# Fitting a minibinder to a helix-turn-helix surface

The site on this target, a helix-turn-helix domain-containing protein, posed a mixed chemical problem. Its helices displayed alanines, a leucine, a serine and a tyrosine, while the adjoining loops carried arginines, a lysine, glutamines and a tryptophan. A binder had to cover nonpolar surface right beside charged and polar groups, which give up their water reluctantly. All structures and binding effects described here were predicted by computation, and none is an experimental finding.

Target sequence: MAKRFIQLAEVAEILDISSAQAYALVRSGDLPAIKVGGRGQWRVESTQLEDYIQRMYADTRAFVATHPLGSSADD

Starting binder sequence: SIIEMMKAAFRAEDYARLRSLLSYLRRNTTNPFVKDFLAESMDSADEMARNGPDESEFEEMIAMTRNMIREHMQ

Structure prediction before any mutation:
């Protein structure tokens, strides 16, 4: 049975990023999260993490499409 | 270690000391997100002084702080 809400330390593990980067994601609003009781216990709903991952796949596809290898106009 | 000092402060319900330790860590980093997390943690210590201990929040504070020290503070 998968957890519906995930702690920041677990988000960092799942995405293979630092704890500071995981905090930055929720603090900026890029990864929607809640604070339990409004006290700094950050929790990420697993569906929000999945949606975030899908958005990152889309962003990467867009980046690759607009920055193909050898497409230098860098002079 | 700073982490053990934080645990001792929490056990003693000495939230002013916990806050001071968090403030010290905050001054010893240039990473803006680590600074912001530690500022939020200082606010949590202030809330514990008013409303009593929150062990669940403290456990998360310790886990994140330990990782950030390892990752970004020498």
């Amino acid at each position: 049975m998968a957890k519906r809400f995930i702690q920041l330390a677990e988000v960092a593990e799942i995405l293979d990023i630092s704890s500071a980067q995981a905090y930055a994601l929720v603090r900026s609003g890029d990864l929607p999260a809640i604070k339990v009781g409004g006290r700094g216990q950050w929790r990420v709903e697993s569906t929000q993490l999945e949606d975030y991952i899908q958005r990152m796949y889309a962003d990467t596809r867009a980046f690759v499409a607009t920055h193909p290898l050898g497409s230098s106009a860098d002079d | 270690s700073i982490i053990e000092m934080m645990k001792a402060a929490f056990r003693a319900e000495d939230y002013a000391r916990l806050r001071s330790l968090l403030s010290y860590l905050r001054r010893n980093t240039t990473n803006p997100f680590v600074k912001d997390f530690l500022a939020e943690s200082m606010d949590s210590a202030d809330e514990m002084a008013r409303n009593g201990p929150d062990e669940s929040e403290f456990e998360e504070m310790i886990a994140m702080t330990r990782n950030m020290i390892r990752e970004h503070m020498q």

The 74-residue minibinder met the target mainly through two helices. Helix 3 lay across the target's Tyr23 and reached its Lys35 and Trp42. Helix 4 ran from the target's loop at Arg39 to Arg43, past Leu8 and Ala9, to Ser18, Ser19 and Ala20. Each trial introduced one or more mutations into the best design so far, called the reference, and was compared with it.

## Helix 4 and its neighbors

The first trial introduced Asn51 to Gln and Glu71 to Ser, and predicted binding stayed about steady. Binder position 51 only grazed the target's Arg39 with either amide. Glu71 had rested against the target's Ser18 and hydrogen-bonded to the backbone of Ser19, whereas the shorter serine hardly reached Ser18.

The binder's Asn67 also lost its hydrogen bond to target Ser19. However, new bonds formed from binder Glu57 to target Gln41 and from binder Glu60 to the target backbone at Leu8 and Ala9, perhaps offsetting the losses. Neither mutation was kept.

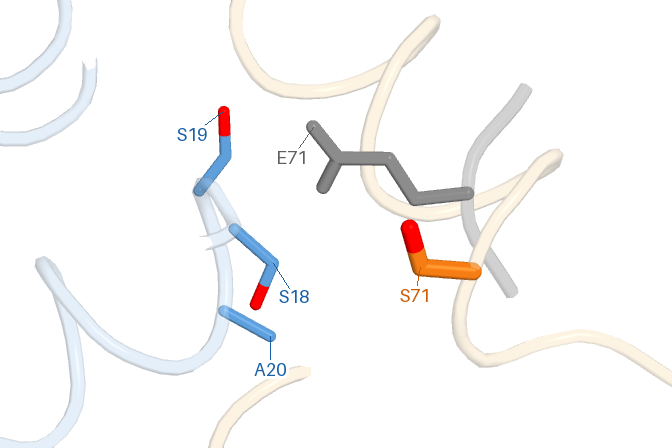
Glu71 to Ser is shown beside the target's Ser18, Ser19 and Ala20, with the old side chain gray, the new one orange and the target residues blue. Throughout, dashed lines are the polar contacts of just the one model drawn; a bond that most other predictions lack is treated as absent in the text.

Following Phe37 to Lys and Glu60 to Tyr, the complex was predicted to be far less stable, and the pair was dropped. Phe37 had lain against the target's Tyr23, and Glu60 had formed a salt bridge with its Arg43. The variant could not be placed reliably, so its contacts were unknown. Losing the aromatic contact, the charge pair or both could have done the damage.

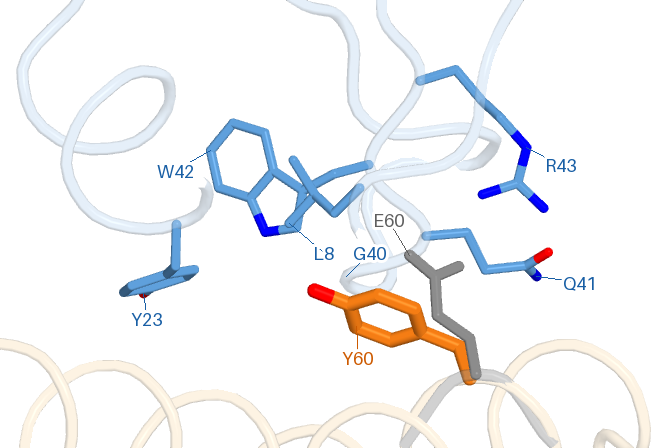
Glu60 to Tyr is shown near the target's Leu8, Gln41, Trp42 and Arg43, with the variant laid onto the earlier design's pose.

With the reference as the baseline, His72 to Phe lowered predicted affinity and was discarded. The histidine, near the end of helix 4, had touched the target's Ala20, while the phenylalanine variant had no dependable binding position. Phenylalanine is larger and lacks histidine's polar nitrogens, which may have suited this edge of the interface poorly.

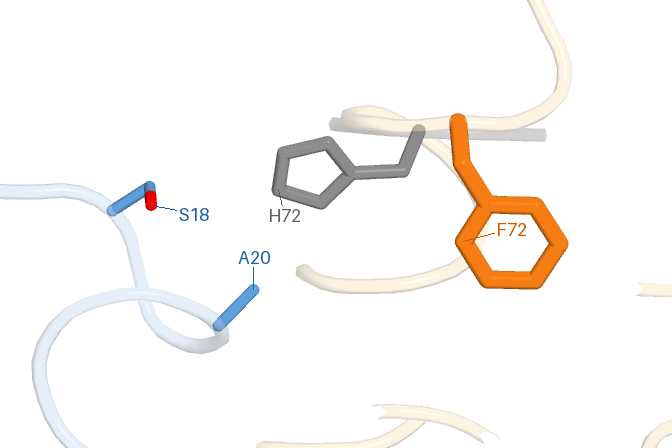
His72 to Phe is shown beside the target's Ser18 and Ala20.

The computed effect of Glu60 to Asp together with Met64 to Leu was roughly neutral. Aspartate, although shorter, preserved the salt bridge to the target's Arg43. Leucine still covered the target's Leu8 and Ala9 but no longer reached Ser19, and the binder's Met68 lost touch with target Ala20. Conserving the charge at one position and the nonpolar character at the other seemed sufficient, but the reference stayed as it was.

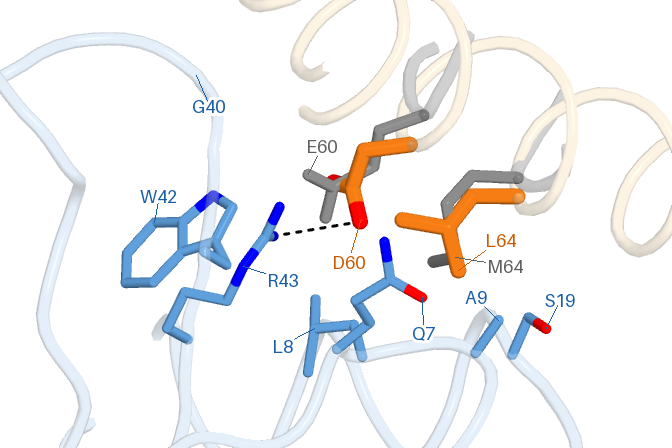
Glu60 to Asp and Met64 to Leu are shown among the target's Leu8, Ala9, Ser19 and Arg43.

## The surface around the target's Tyr23 and Leu8

Modelling Phe33 to Lys with Ser44 to Leu suggested poorer binding, and neither was retained. Phe33 had covered the target's Tyr23 and Ala24, and Ser44 had hydrogen-bonded to the backbone of its Arg39. No trustworthy arrangement emerged for the variant. Lysine brought positive charge toward an already basic site, and leucine replaced a small hydroxyl group with nonpolar bulk, but the trial could not separate these possible causes.

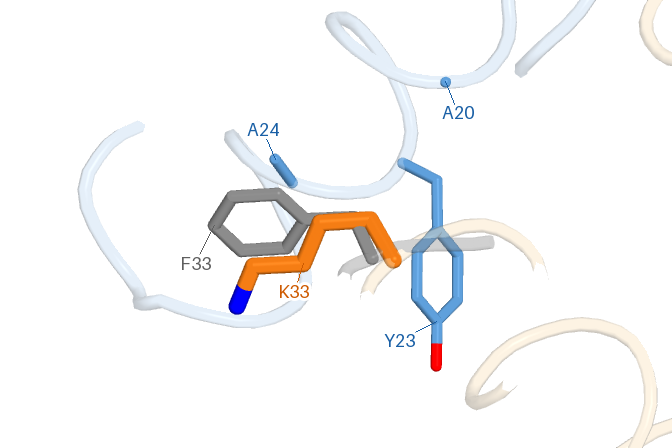
Phe33 to Lys is shown near the target's Ala20, Tyr23 and Ala24.

As a result of Met64 to Tyr, predicted affinity decreased, so methionine stayed. Its flexible chain had fitted among the target's Leu8, Ala9 and Ser19. The variant's placement was uncertain, but a broad, rigid ring was plausibly too much for a space that had accepted leucine.

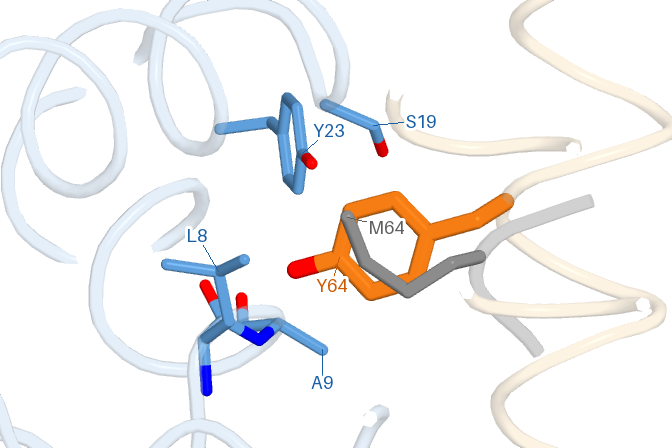
Met64 to Tyr is shown among the target's Leu8, Ala9, Ser19 and Tyr23.

When Phe37 to Met was introduced, the prediction was looser binding, and the mutation was set aside. Phenylalanine had met the target's Tyr23 ring to ring, whereas the methionine variant gave no reliable contacts to inspect. Since methionine is also nonpolar, the result suggested that the flat shape of an aromatic side chain mattered here.

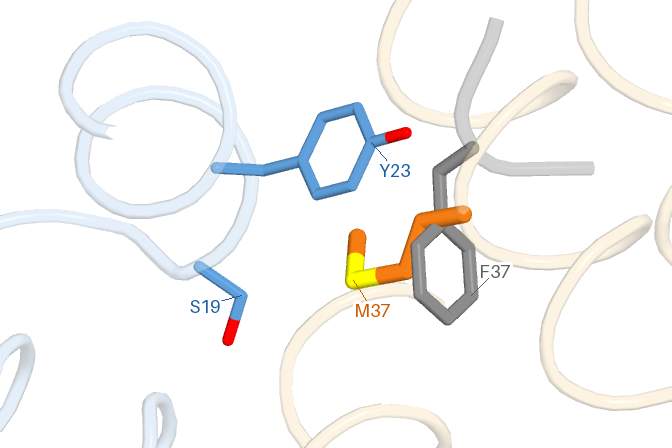
Phe37 to Met is shown beside the target's Ser19 and Tyr23.

Following Asp36 to Glu, the modelled complex was about equally stable. Aspartate had leaned on the target's Tyr23, hydrogen-bonded to it and formed a salt bridge with Arg27. The longer glutamate lost that hydrogen bond but kept the bridge and lay against both residues. Elsewhere, the binder's Asp54, Ser56 and Glu60 gained hydrogen bonds to the target's Gln41, Arg43 and Leu8 backbone, respectively. These additions brought no clear advantage, and the mutation was not adopted.

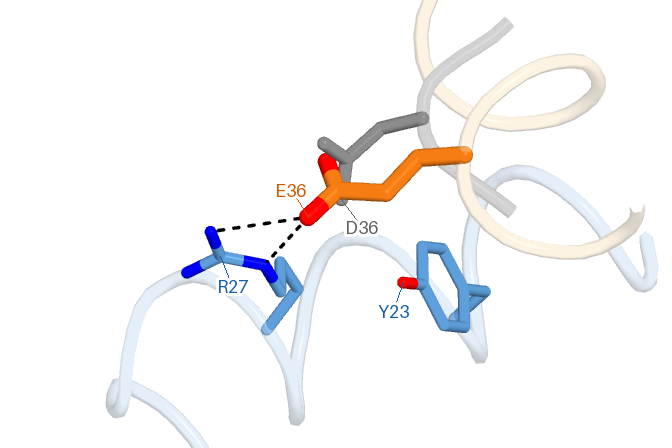
Asp36 to Glu is shown with the target's Tyr23 and Arg27.

Relative to the reference, Glu60 to Leu with Met68 to Phe lowered computed affinity, and both were dropped. Leucine could not reproduce the salt bridge from Glu60 to the target's Arg43. Phenylalanine might also have fitted awkwardly where Met68 had covered the target's Ser19 and Ala20. With no credible structure for the variant, either explanation remained possible.

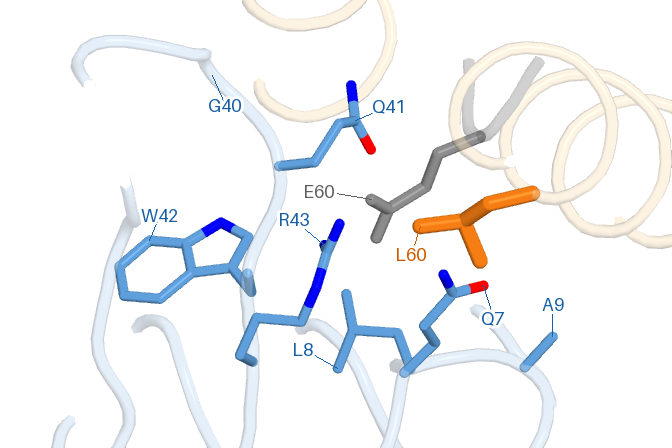
Glu60 to Leu is shown near the target's Gln7, Leu8, Gln41 and Arg43.

The predicted effect of Lys7 to Arg together with Phe33 to Asp on binding was positive, and this variant became the reference. Position 7, in the binder's helix 1, had no persistent target contact before or after. At position 33, phenylalanine had covered the target's Tyr23 and Ala24, while aspartate sat against Ala20 and Ala24. The binder's Asp36 lost its hydrogen bond to target Tyr23 and its salt bridge to target Arg27.

These contacts did not explain the gain. An added negative charge may have complemented the basic site, but neither mutation was tested alone, so the credit belonged to the pair.

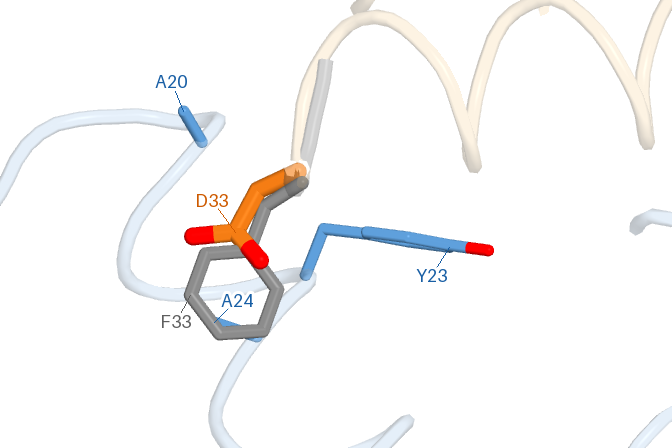
Phe33 to Asp is shown beside the target's Ala20, Tyr23 and Ala24.

## Helix 3 and the binder's loops

Modelling Glu40 to Lys suggested much poorer binding, and glutamate was retained. It had hydrogen-bonded to the target's Tyr23 and Trp42 and formed a salt bridge with Lys35. The variant could not be positioned with any certainty. A carboxylate can accept hydrogen bonds from a tyrosine hydroxyl and a tryptophan ring nitrogen while pairing with a positive charge. A charged lysine can do neither, and it probably repelled the target's Lys35 as well.

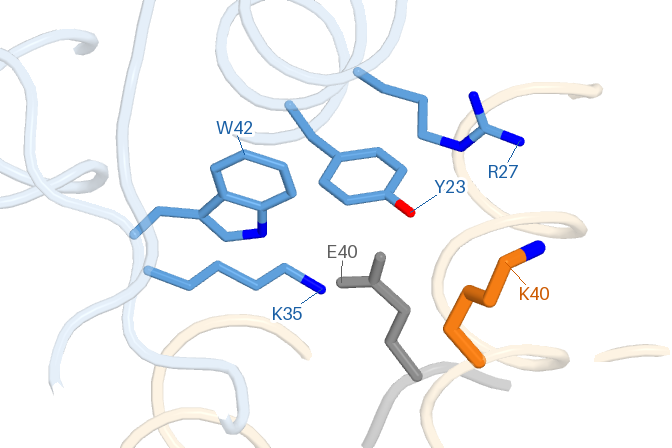
Glu40 to Lys is shown among the target's Tyr23, Arg27, Lys35 and Trp42.

After Thr30 to Ser, predicted affinity held at about the same level. Neither residue made lasting contact with the target from this binder loop, so removing a methyl group apparently mattered little. The reference kept threonine.

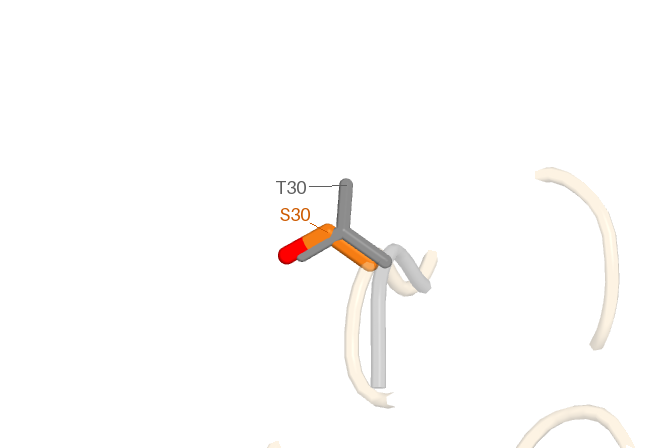
Thr30 to Ser is shown with no target residue close enough to be drawn.

Introducing Asp36 to Ile led to far looser predicted binding, and the mutation was rejected. In this reference, Asp36 simply rested against the target's Tyr23, and the variant yielded no reliable complex. That modest contact did not account for so large a loss. Because glutamate had been tolerated earlier, negative charge may have mattered even without a steady salt bridge, or the branched isoleucine may have fitted badly.

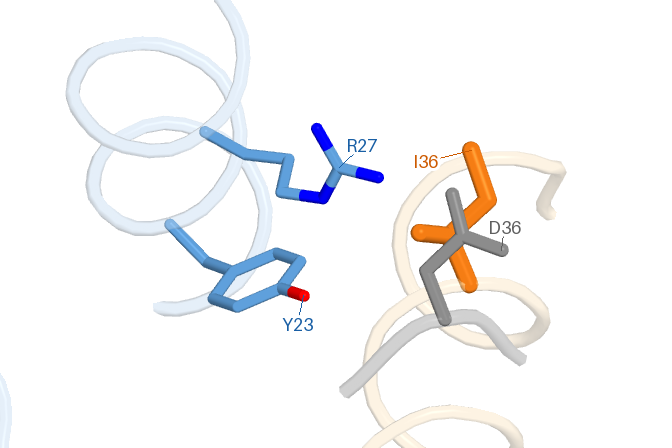
Asp36 to Ile is shown beside the target's Tyr23 and Arg27.

Following Glu13 to Lys, the complex was predicted to be more stable, and the mutation joined the reference. This binder loop position made no sustained target contact with either residue, although the binder's Glu60 gained a hydrogen bond to target Gln41. The charge reversal may have acted indirectly, through interactions within the binder, but the contacts did not establish how.

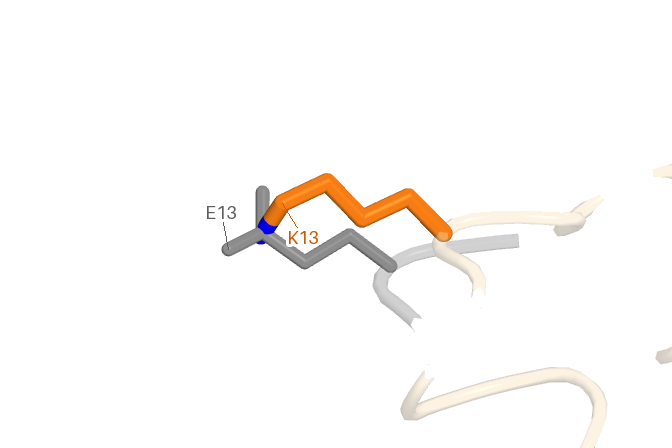
Glu13 to Lys is shown with no target residue near enough to appear.

Against this updated reference, Ser44 to Thr raised predicted affinity and was carried forward. By then, serine only brushed the target's Arg39 and Gly40, without the hydrogen bond it had made in the starting design. Threonine brushed Gly40 alone, so no new contact explained the benefit. It kept a small hydroxyl-bearing side chain while adding a methyl group, which might have adjusted local packing.

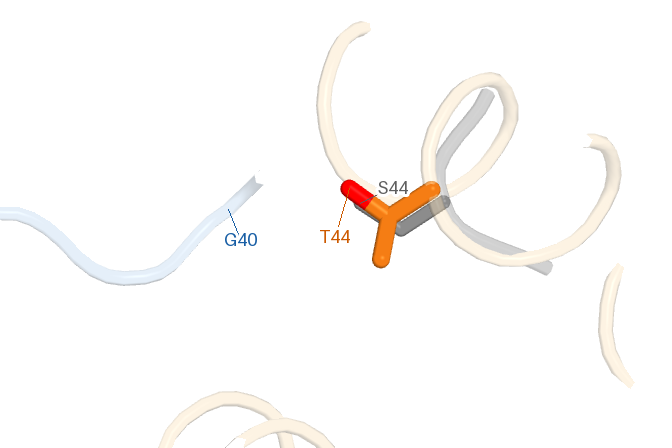
Ser44 to Thr is shown next to the target's Gly40.

## Contacts with the target's Arg39, Ser19 and Tyr23

The modelled effect of Asn51 to His on binding was about neutral. Both side chains, at the end of helix 3, only skimmed the target's Arg39. Exchanging one polar, largely uncharged group for another seemed to offer the arginine nothing new, and asparagine stayed.

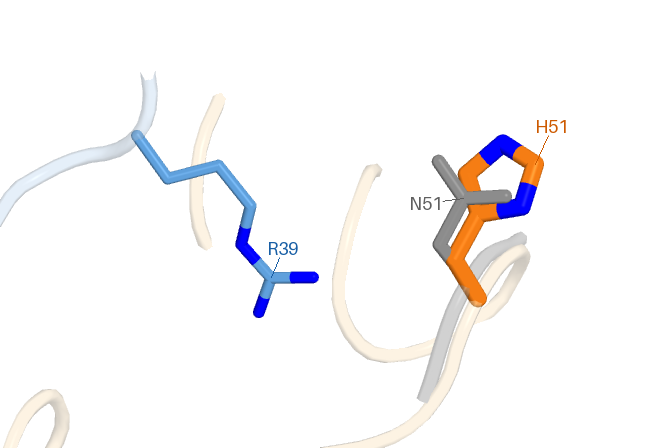
Asn51 to His is shown near the target's Arg39.

Evaluating Glu71 to Leu gave a prediction of much poorer binding, and it was discarded. Glutamate had lain against the target's Ser18 and hydrogen-bonded to the Ser19 backbone, whereas leucine made only glancing contact with Ser18. The changes spread well beyond that spot. Binder Asp33 left target Ala20, the backbone of binder Gly52 lost its hydrogen bond to target Arg39, and binder Ser56 switched its hydrogen bond from target Gln41 to Gln7. Meanwhile, binder Asp36 came to rest on target Tyr23, and binder Glu60 bonded to the target's Leu8 backbone.

Serine at position 71 had also given up the Ser19 bond with no clear penalty, although in an earlier design and alongside another mutation. The likelier problem was therefore a nonpolar side chain at a polar spot, together with the wider rearrangement.

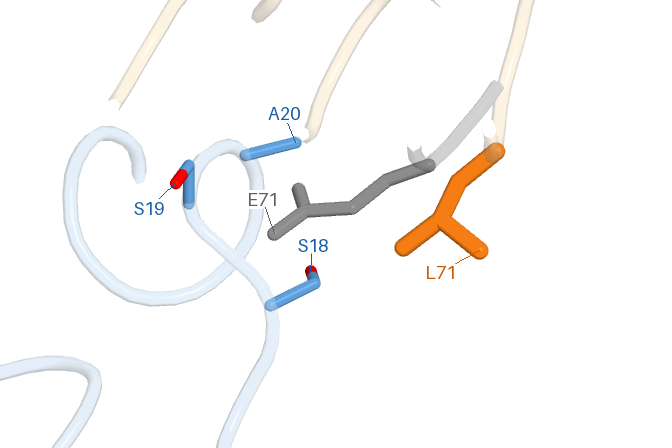
Glu71 to Leu is shown beside the target's Ser18, Ser19 and Ala20.

With Met64 to Gln, computed affinity roughly held. Methionine had nestled against the target's Leu8, Ala9 and Ser19, while glutamine only lightly touched Leu8 and Ser19. The binder's Glu60 and Met68 lost packing against target Gln7 and Ala20, respectively. New hydrogen bonds, from the binder's Asp36 backbone to target Tyr23 and from binder Glu71 to target Ser19, may have compensated. Position 64 thus appeared more sensitive to bulk than to polarity, and methionine remained in the reference.

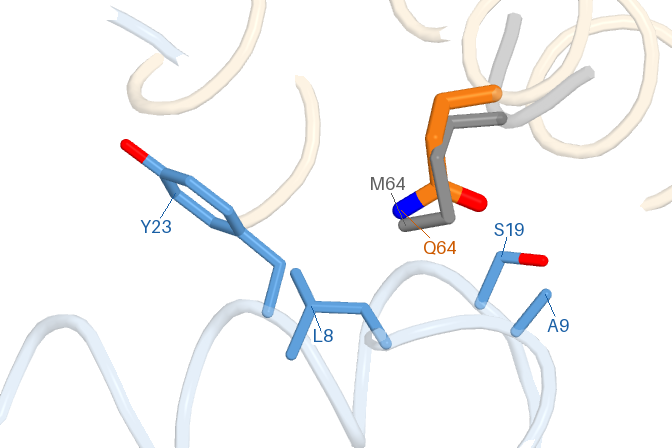
Met64 to Gln is shown among the target's Leu8, Ala9, Ser19 and Tyr23.

When Phe37 to Tyr and Asn51 to Glu were introduced together, predicted binding was about unchanged. Tyrosine preserved the ring contact with the target's Tyr23, consistent with an aromatic preference at binder position 37. Glutamate turned a faint contact with the target's Arg39 into a salt bridge. Such bridges often gain little when water competes for both charges, although opposing effects of the mutations could not be excluded. Neither was kept.

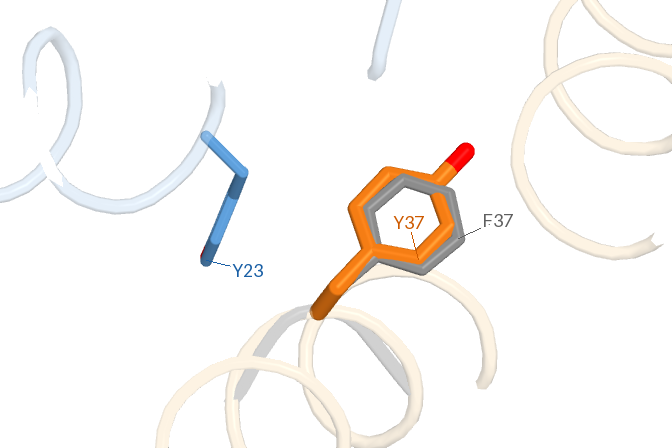
Phe37 to Tyr is shown against the target's Tyr23.

## The interface as a whole

The best design carried Lys7 to Arg, Glu13 to Lys, Phe33 to Asp and Ser44 to Thr. It was predicted to bind far better than the starting design, and its interface was modelled with confidence.

Final binder sequence: SIIEMMRAAFRAKDYARLRSLLSYLRRNTTNPDVKDFLAESMDTADEMARNGPDESEFEEMIAMTRNMIREHMQ

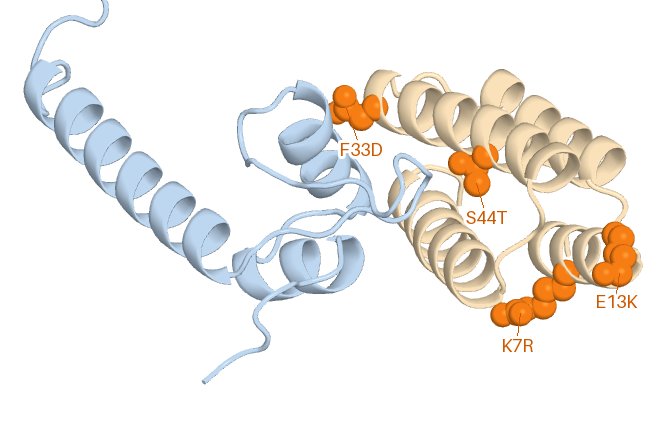
The whole final complex is shown with the target pale blue, the binder pale orange and the side chains that differ from the start as orange spheres.

On helix 3, the predictions favored an aromatic ring at position 37 against the target's Tyr23, and glutamate at 40 to engage the target's Tyr23, Trp42 and Lys35. They also favored threonine at 44 and an acidic residue at 36, although neither was among the final design's firm contacts. Aspartate at 33 was favored in combination with arginine at 7, and lysine at 13 helped from outside the interface.

On helix 4, the predictions supported an acid at position 60 facing the target's Arg43, a medium-sized side chain at 64 beside its Leu8 and Ala9, and a polar residue at 71 near its Ser18 and Ser19. The binder's Asn67 and Met68 completed the contact around target Ser19 and Ala20. Binder Glu47, Gly52, Ser56 and Glu57 met the target's loop from Arg39 to Gln41, but their preferences went untested.

The predictions argued against a positive charge at binder position 40, branched nonpolar residues at 36 or 71, loss of the ring at 37, a bulky ring at 64 and phenylalanine at 72. Overall, they favored a binder that presented acidic and polar groups to this basic site, with nonpolar side chains matched in shape to the surfaces they covered.